Shaping a nanobody against a Rieske domain

A phenylalanine juts from a strand of this Rieske 2Fe-2S domain-containing protein, with a glutamate close by and a proline, tryptophan and histidine in a neighboring loop. The binder is a 119-residue nanobody, numbered sequentially rather than by an antibody scheme. All structures and binding changes here come from a computational model's assessment of predicted interfaces, not from measurement.

The target sequence: MAQWYRVASVGDVGEGAAIAVKAGFAQIALYKSSGQFYAIDGVCAHKGGPMGEGFVQDGCATCPWHGWQYDLQTGACATTPGVKLKSYAVKVEGNEVFVEV

The starting nanobody: QVQLVESGGGLVQAGGSLRLSCAASGITLSIPTVGWYRQAPGKERELVAGITSRSGIRYYADSVKGRFTISRDNAKNTVYLQMNSLKPEDTAVYYCAAKVTLDGYSEYWGQGTQVTVSS

The two are predicted to dock like this:
Amino acid sequence: MAQWYRVASVGDVGEGAAIAVKAGFAQIALYKSSGQFYAIDGVCAHKGGPMGEGFVQDGCATCPWHGWQYDLQTGACATTPGVKLKSYAVKVEGNEVFVEV
Amino acid sequence: QVQLVESGGGLVQAGGSLRLSCAASGITLSIPTVGWYRQAPGKERELVAGITSRSGIRYYADSVKGRFTISRDNAKNTVYLQMNSLKPEDTAVYYCAAKVTLDGYSEYWGQGTQVTVSS
């Protein structure tokens, strides 16, 4: 059954930046772009790089190891079509950020 | 103990240049993703430029693209931010930060260096 997990405070992530968070057993990268939060799988599909150490660039999450890019909204890999990271619903309540896993 | 120390800030006229340095001890800066952040009074902290770990991919905020350059000197364990064509709106405290996900997630922050651009 899907559950909402509190993963961060609003101020924990700067514009264009990412952090690594956990929701239950899920490893998640949380991004802030244009004032909104996005959550995708924290492990890059290429070689397992840590997505939460990356940046937002051109609407994409960028893996820091080999530069693979994933659409923030869908998780679809722009670098290698047909590859996708799971994306997660995000909500903000007060000063807290939640991710549904 | 991890320590990041910023330097190179100061007062400069609009159109001028500054080079910020982020020297590290207790951590090798070629391994983590390193970012330069800035915070002006009354504003949220924002990522200005970043350099990724292995690939060396560089990120720039739209407001500084074409004017700022991030670079890494692994021999000196130092990351730089070259700031050209400075504008009054670049006035802020600039911080460097390193992100590490080994055995969890850690962020290491420097103390900040003030950059003031006069018109």

Initially, CDR1 meets the target's E53 and F55, CDR2 follows the target from F55 to G67, and CDR3 reaches its A18 to A20, P50 and E53. Each candidate is compared with the parent sequence, the best design so far.

The first candidate carries T52N, R54I and L102G. The binder's T52 packs on the target's F55 and P64 and hydrogen-bonds to the P64 backbone, its R54 rests on target W65, and its L102 has no steady contact. This variant is predicted to bind worse. The model cannot place it reliably, so its contacts are unknown. Asparagine may fit less well than threonine, but the mutations cannot be separated.

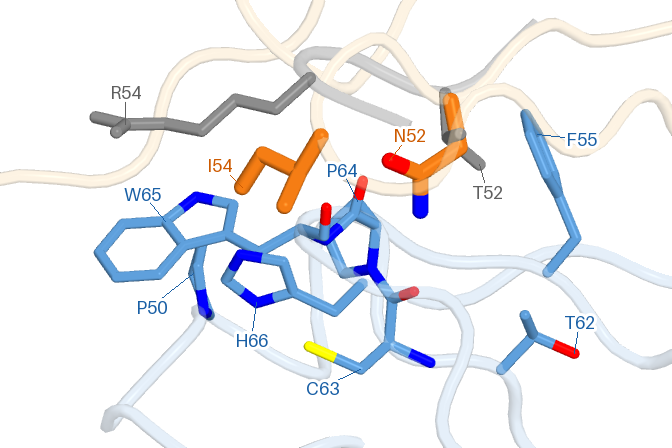
T52N and R54I, overlaid on the parent's pose near target F55, P64 and W65, with old side chains gray, new ones orange and target residues blue. Throughout, dashed lines are the polar contacts of just the one model drawn; the text counts only contacts that most of the models share.

Next come V34T in CDR1 and I51V in CDR2, where both original residues only graze the target's F55. Predicted affinity declines, and no dependable pose emerges. Such light contacts explain little; these positions usually face the nanobody's core and may support its loops.

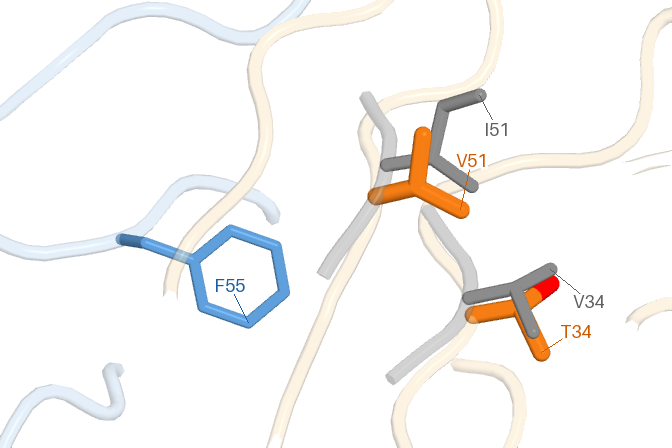
V34T and I51V beside target F55.

R54M, Y59H and Y105D change binder residues that pack, respectively, on the target's W65, its F55 and V56, and its I19 and A20. The model says the combination weakens the interface. The pose is uncertain, though aspartate seems a poor partner for the nonpolar I19 and A20.

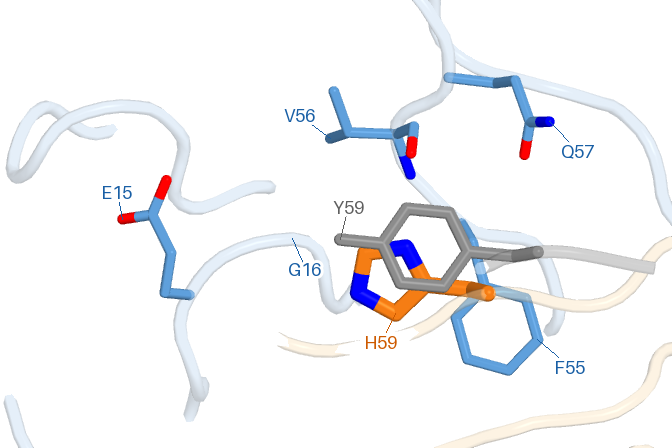
Y59H near target F55, V56 and Q57.

S55F, I57S and R58K all fall in CDR2. The binder's S55 hydrogen-bonds to the backbone of target P64 and W65 and packs on H66, while its I57 lies on target G67 and its R58 brushes target Q57. There is reason to expect weaker binding. With no trustworthy pose, I can only suggest that phenylalanine crowds this close backbone approach, or that the isoleucine's packing is missed.

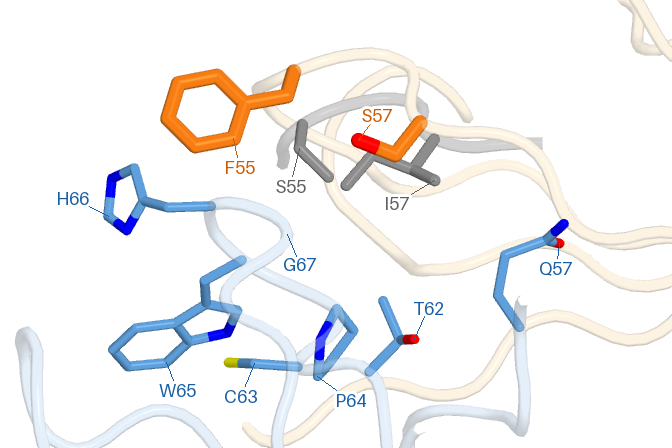
S55F and I57S by the target loop from P64 to G67.

I51S alone replaces a binder isoleucine that hardly reaches the target's F55. I'd call it a loser for predicted binding. The complex is left ill-defined. Serine removes hydrophobic bulk that probably anchors CDR2, which would also fit the earlier result involving valine here.

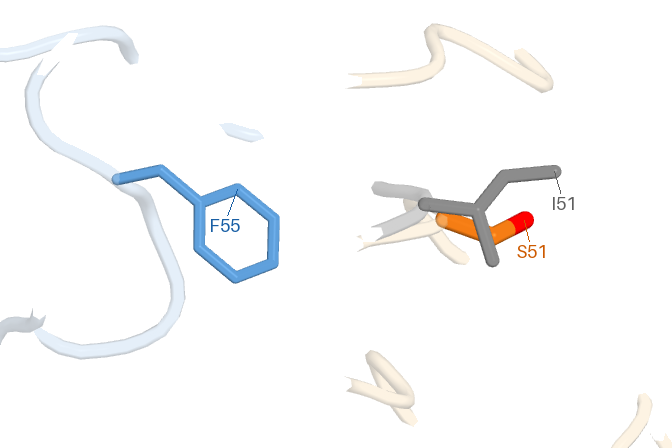
I51S near target F55.

K99I replaces the CDR3 lysine that hydrogen-bonds to the backbone of target A18. The computed consequence for complex formation is a loss. No clear pose results, but an isoleucine side chain cannot donate that bond, so the lysine's reach and amino group likely matter.

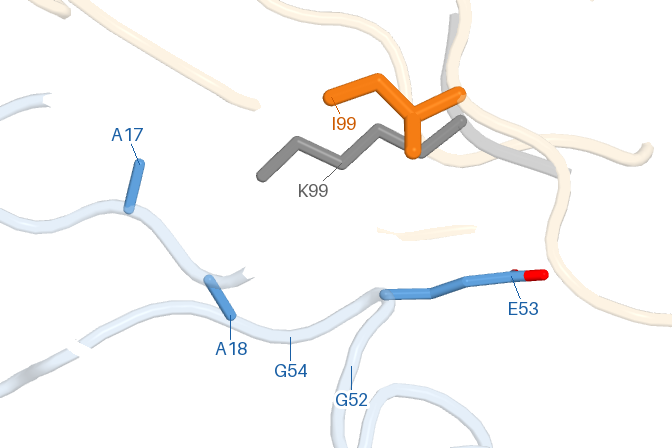
K99I among target A17, A18, E53 and G54.

S55A removes the hydroxyl from the binder serine that meets the target's P64, W65 and H66. Here the prediction is better binding, and this becomes the parent sequence. Alanine gives up the hydrogen bond to P64 but keeps the backbone pairing with W65 and the packing on H66. Perhaps the hydroxyl's bond does not repay the cost of shedding its water, and a methyl group suffices.

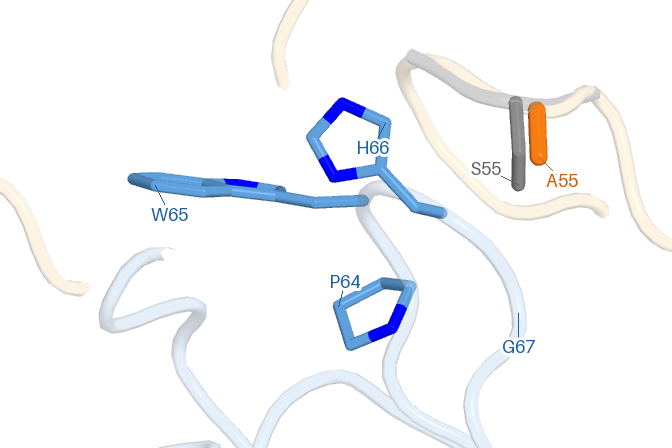
S55A against target P64, W65 and H66.

T101I and G104S alter CDR3. The binder's T101 packs on target P50 and E53 and hydrogen-bonds to E53 through both backbone and side chain; its G104 has no lasting contact. Predicted affinity falls sharply from the parent's, with no settled pose. Isoleucine lacks the hydroxyl that suits a carboxylate, although losing glycine could also strain the loop.

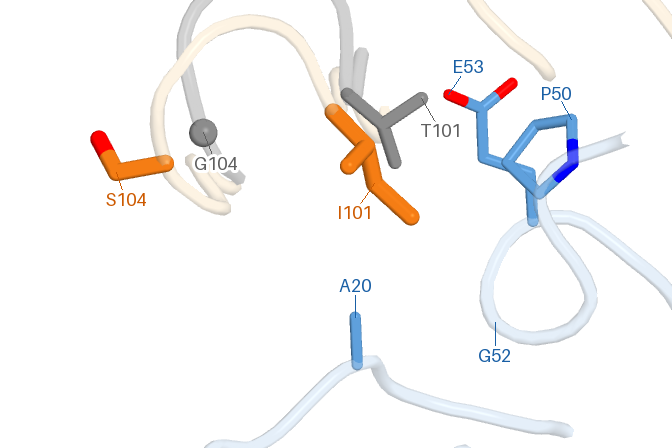
T101I and G104S near target P50 and E53.

T33E changes the CDR1 threonine that hydrogen-bonds to the backbone of target E53 and packs on E53 and F55. The model says this greatly weakens the interface, and it offers no convincing arrangement. A longer, negative side chain beside the target's glutamate probably brings both crowding and repulsion.

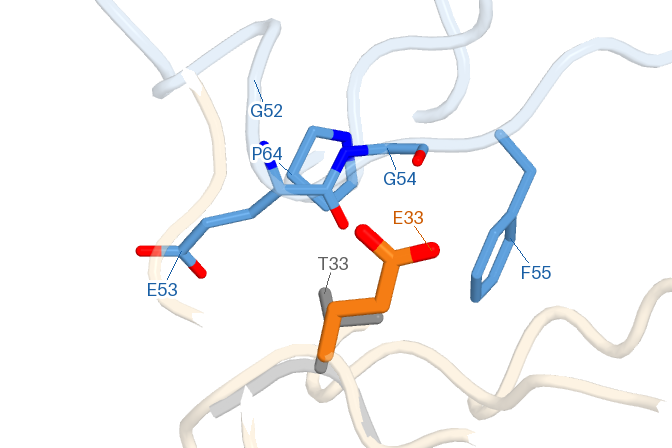
T33E, overlaid on the parent's pose, beside target E53 and F55.

T33S, T52I and K99H together change the binder residues that hydrogen-bond to the target backbone at E53, P64 and A18, respectively. There is reason to expect much weaker binding. The geometry is unresolved, and each mutation is suspect: serine loses a packing methyl, isoleucine has no hydroxyl, and histidine lacks lysine's reach.

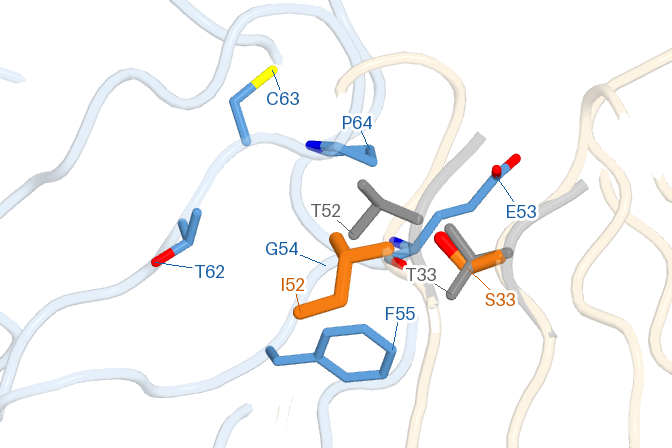
T52I and T33S, overlaid on the parent's pose, near target E53, F55 and P64.

G50N, A55G and R58K return to CDR2. The binder's G50 skims target F55, its A55 meets target W65 and H66, and its R58 lightly touches target Q57. I'd call this a heavy loser in predicted binding. No reliable pose shows why. Asparagine might intrude on the target's F55, or glycine might loosen the turn and forfeit packing on H66.

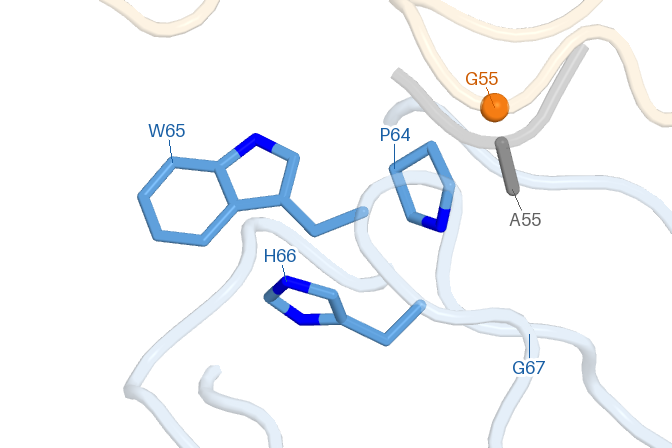
A55G, overlaid on the parent's pose, by target W65 and H66.

I57L comes with T101R. In this parent, binder I57 only brushes target F55, Q57 and G67, while binder T101 still engages target P50 and E53. The modelled result is a loss in binding, without a credible pose. Arginine might seem a natural partner for E53, but it may be too long where the binder's backbone already reaches the glutamate. The leucine could also contribute.

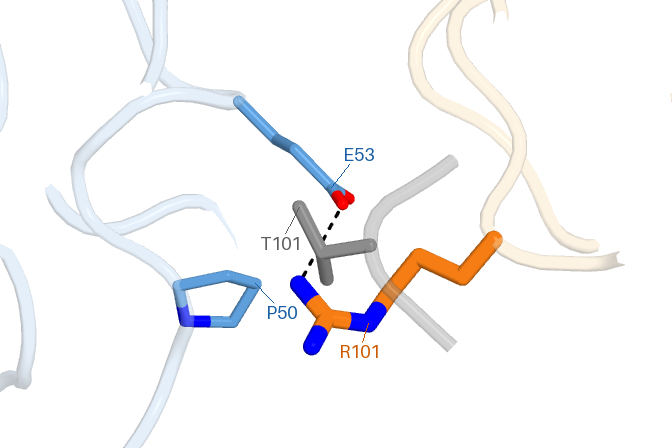
T101R beside target P50 and E53.

R54H, Y59R and T101S span CDR2 and CDR3. The binder's R54 packs on target W65, its Y59 on target F55, and its T101 on target P50 and E53, with hydrogen bonds to the latter. This variant is predicted to bind far better and becomes the parent sequence. The new R59 packs on target F55 and Q57 and hydrogen-bonds to the V56 backbone. The binder's S101 leaves P50 but keeps its bonds to E53, and its H54 has no steady contact in this pose. Arginine's pairing of a long aliphatic stem with a donor tip is a plausible source of the gain, though no mutation is tested alone.

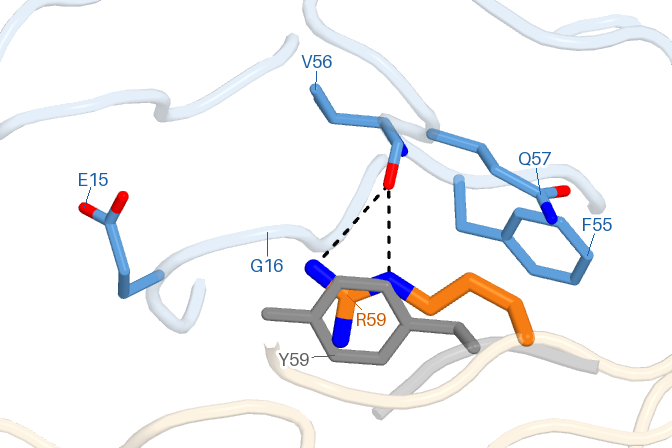
Y59R alongside target F55, V56 and Q57.

Y105F and S106K change the binder tyrosine lying on target I19 and A20, and its neighbor, which makes no steady contact. Predicted affinity improves, and both mutations enter the parent sequence. The binder's F105 keeps that packing and adds target E53, while its K99 gains a hydrogen bond to the backbone of target G54. Dropping the hydroxyl may let the ring settle closer. The new K106 holds no contact, but its charge could help near this acidic surface.

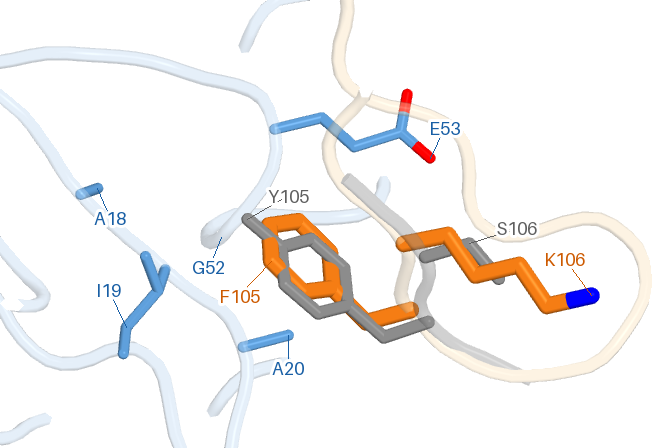
Y105F and S106K near target I19, A20 and E53.

S101K and F105Y replace the binder serine bonded to target E53 and restore the tyrosine over target I19 and A20. The model says they weaken the interface greatly. The lysine merely packs on E53, with the hydrogen bonds gone. The binder's Y105 and T33 both lose their packing on E53, while its R59 picks up target G16. The grip around the glutamate seems to loosen, and the added positive charge does not rescue it.

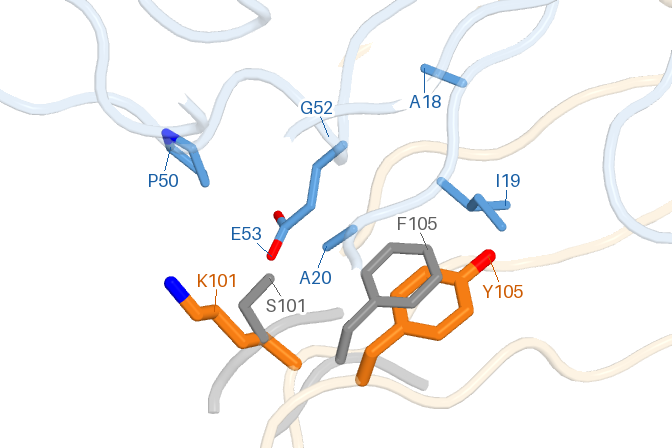
F105Y and S101K around target I19, A20 and E53.

V100L lengthens a CDR3 residue that just grazes target E53. Binding is expected to be neither appreciably stronger nor weaker, so the parent stays. Leucine touches E53 just as lightly, suggesting that this side chain contributes little to the interface.

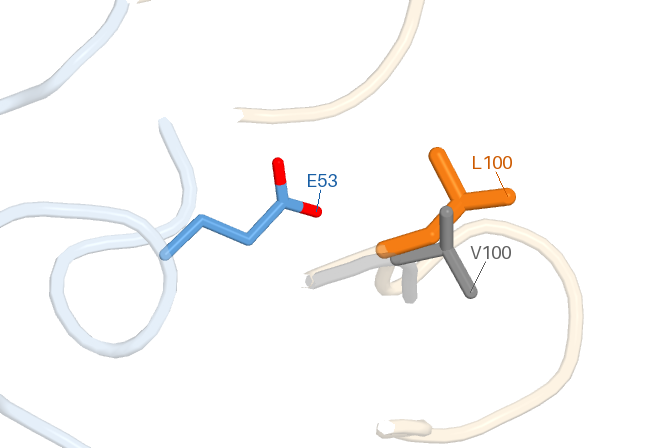
V100L near target E53.

T33A and S101K change binder residues that both hydrogen-bond to target E53, with T33 also packing on target F55. I'd call the pair a big loser for predicted binding. The model finds no firm pose. Both hydroxyls are gone, which plausibly releases E53, although their separate contributions are unknown.

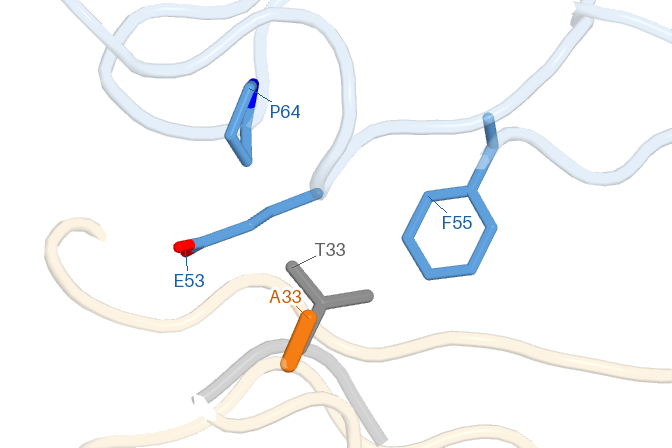
T33A near target E53, F55 and P64.

The best design overall carries R54H, S55A, Y59R, T101S, Y105F and S106K. It is predicted to bind far better than the start, with a confidently modelled interface.

Its sequence: QVQLVESGGGLVQAGGSLRLSCAASGITLSIPTVGWYRQAPGKERELVAGITSHAGIRRYADSVKGRFTISRDNAKNTVYLQMNSLKPEDTAVYYCAAKVSLDGFKEYWGQGTQVTVSS

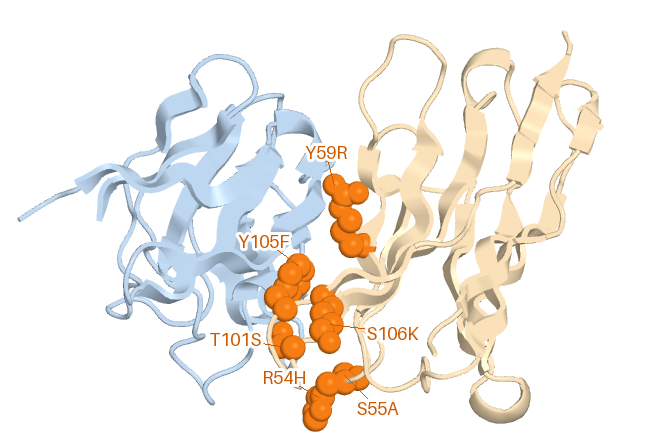
The final complex, with the target pale blue, the binder pale orange and side chains that differ from the start as orange spheres.

In this final model, the binder's H54 does pack on target W65 and H66 and hydrogen-bonds to H66, while its A55 is no longer among the main contacts. The framework also participates, though no candidate tests it. Binder Y37 and R45 to L47 meet the target's G11 and E15 to A17, and binder E44 and K65 form salt bridges with target K32 and D58, respectively.

The predictions favor a binder that surrounds the target's F55 and gives its E53 and exposed backbone well-placed hydrogen-bond partners. On the binder, that means small hydroxyl residues at 33, 52 and 101, lysine at 99 reaching the backbone of target A18 and G54, arginine at 59 along target F55 to Q57, and phenylalanine at 105 over target I19 and A20. Alanine is preferred to serine at binder position 55, isoleucine at 51 probably supports CDR2, and 100 accepts valine or leucine. The support for the choices at 52, 59, 101 and 105 comes only from combined mutations. The predictions argue against an acid at 33, a small polar residue at 51, isoleucine at 99 and, less certainly, bulky residues at 101, even positive ones that seem to complement the target's E53.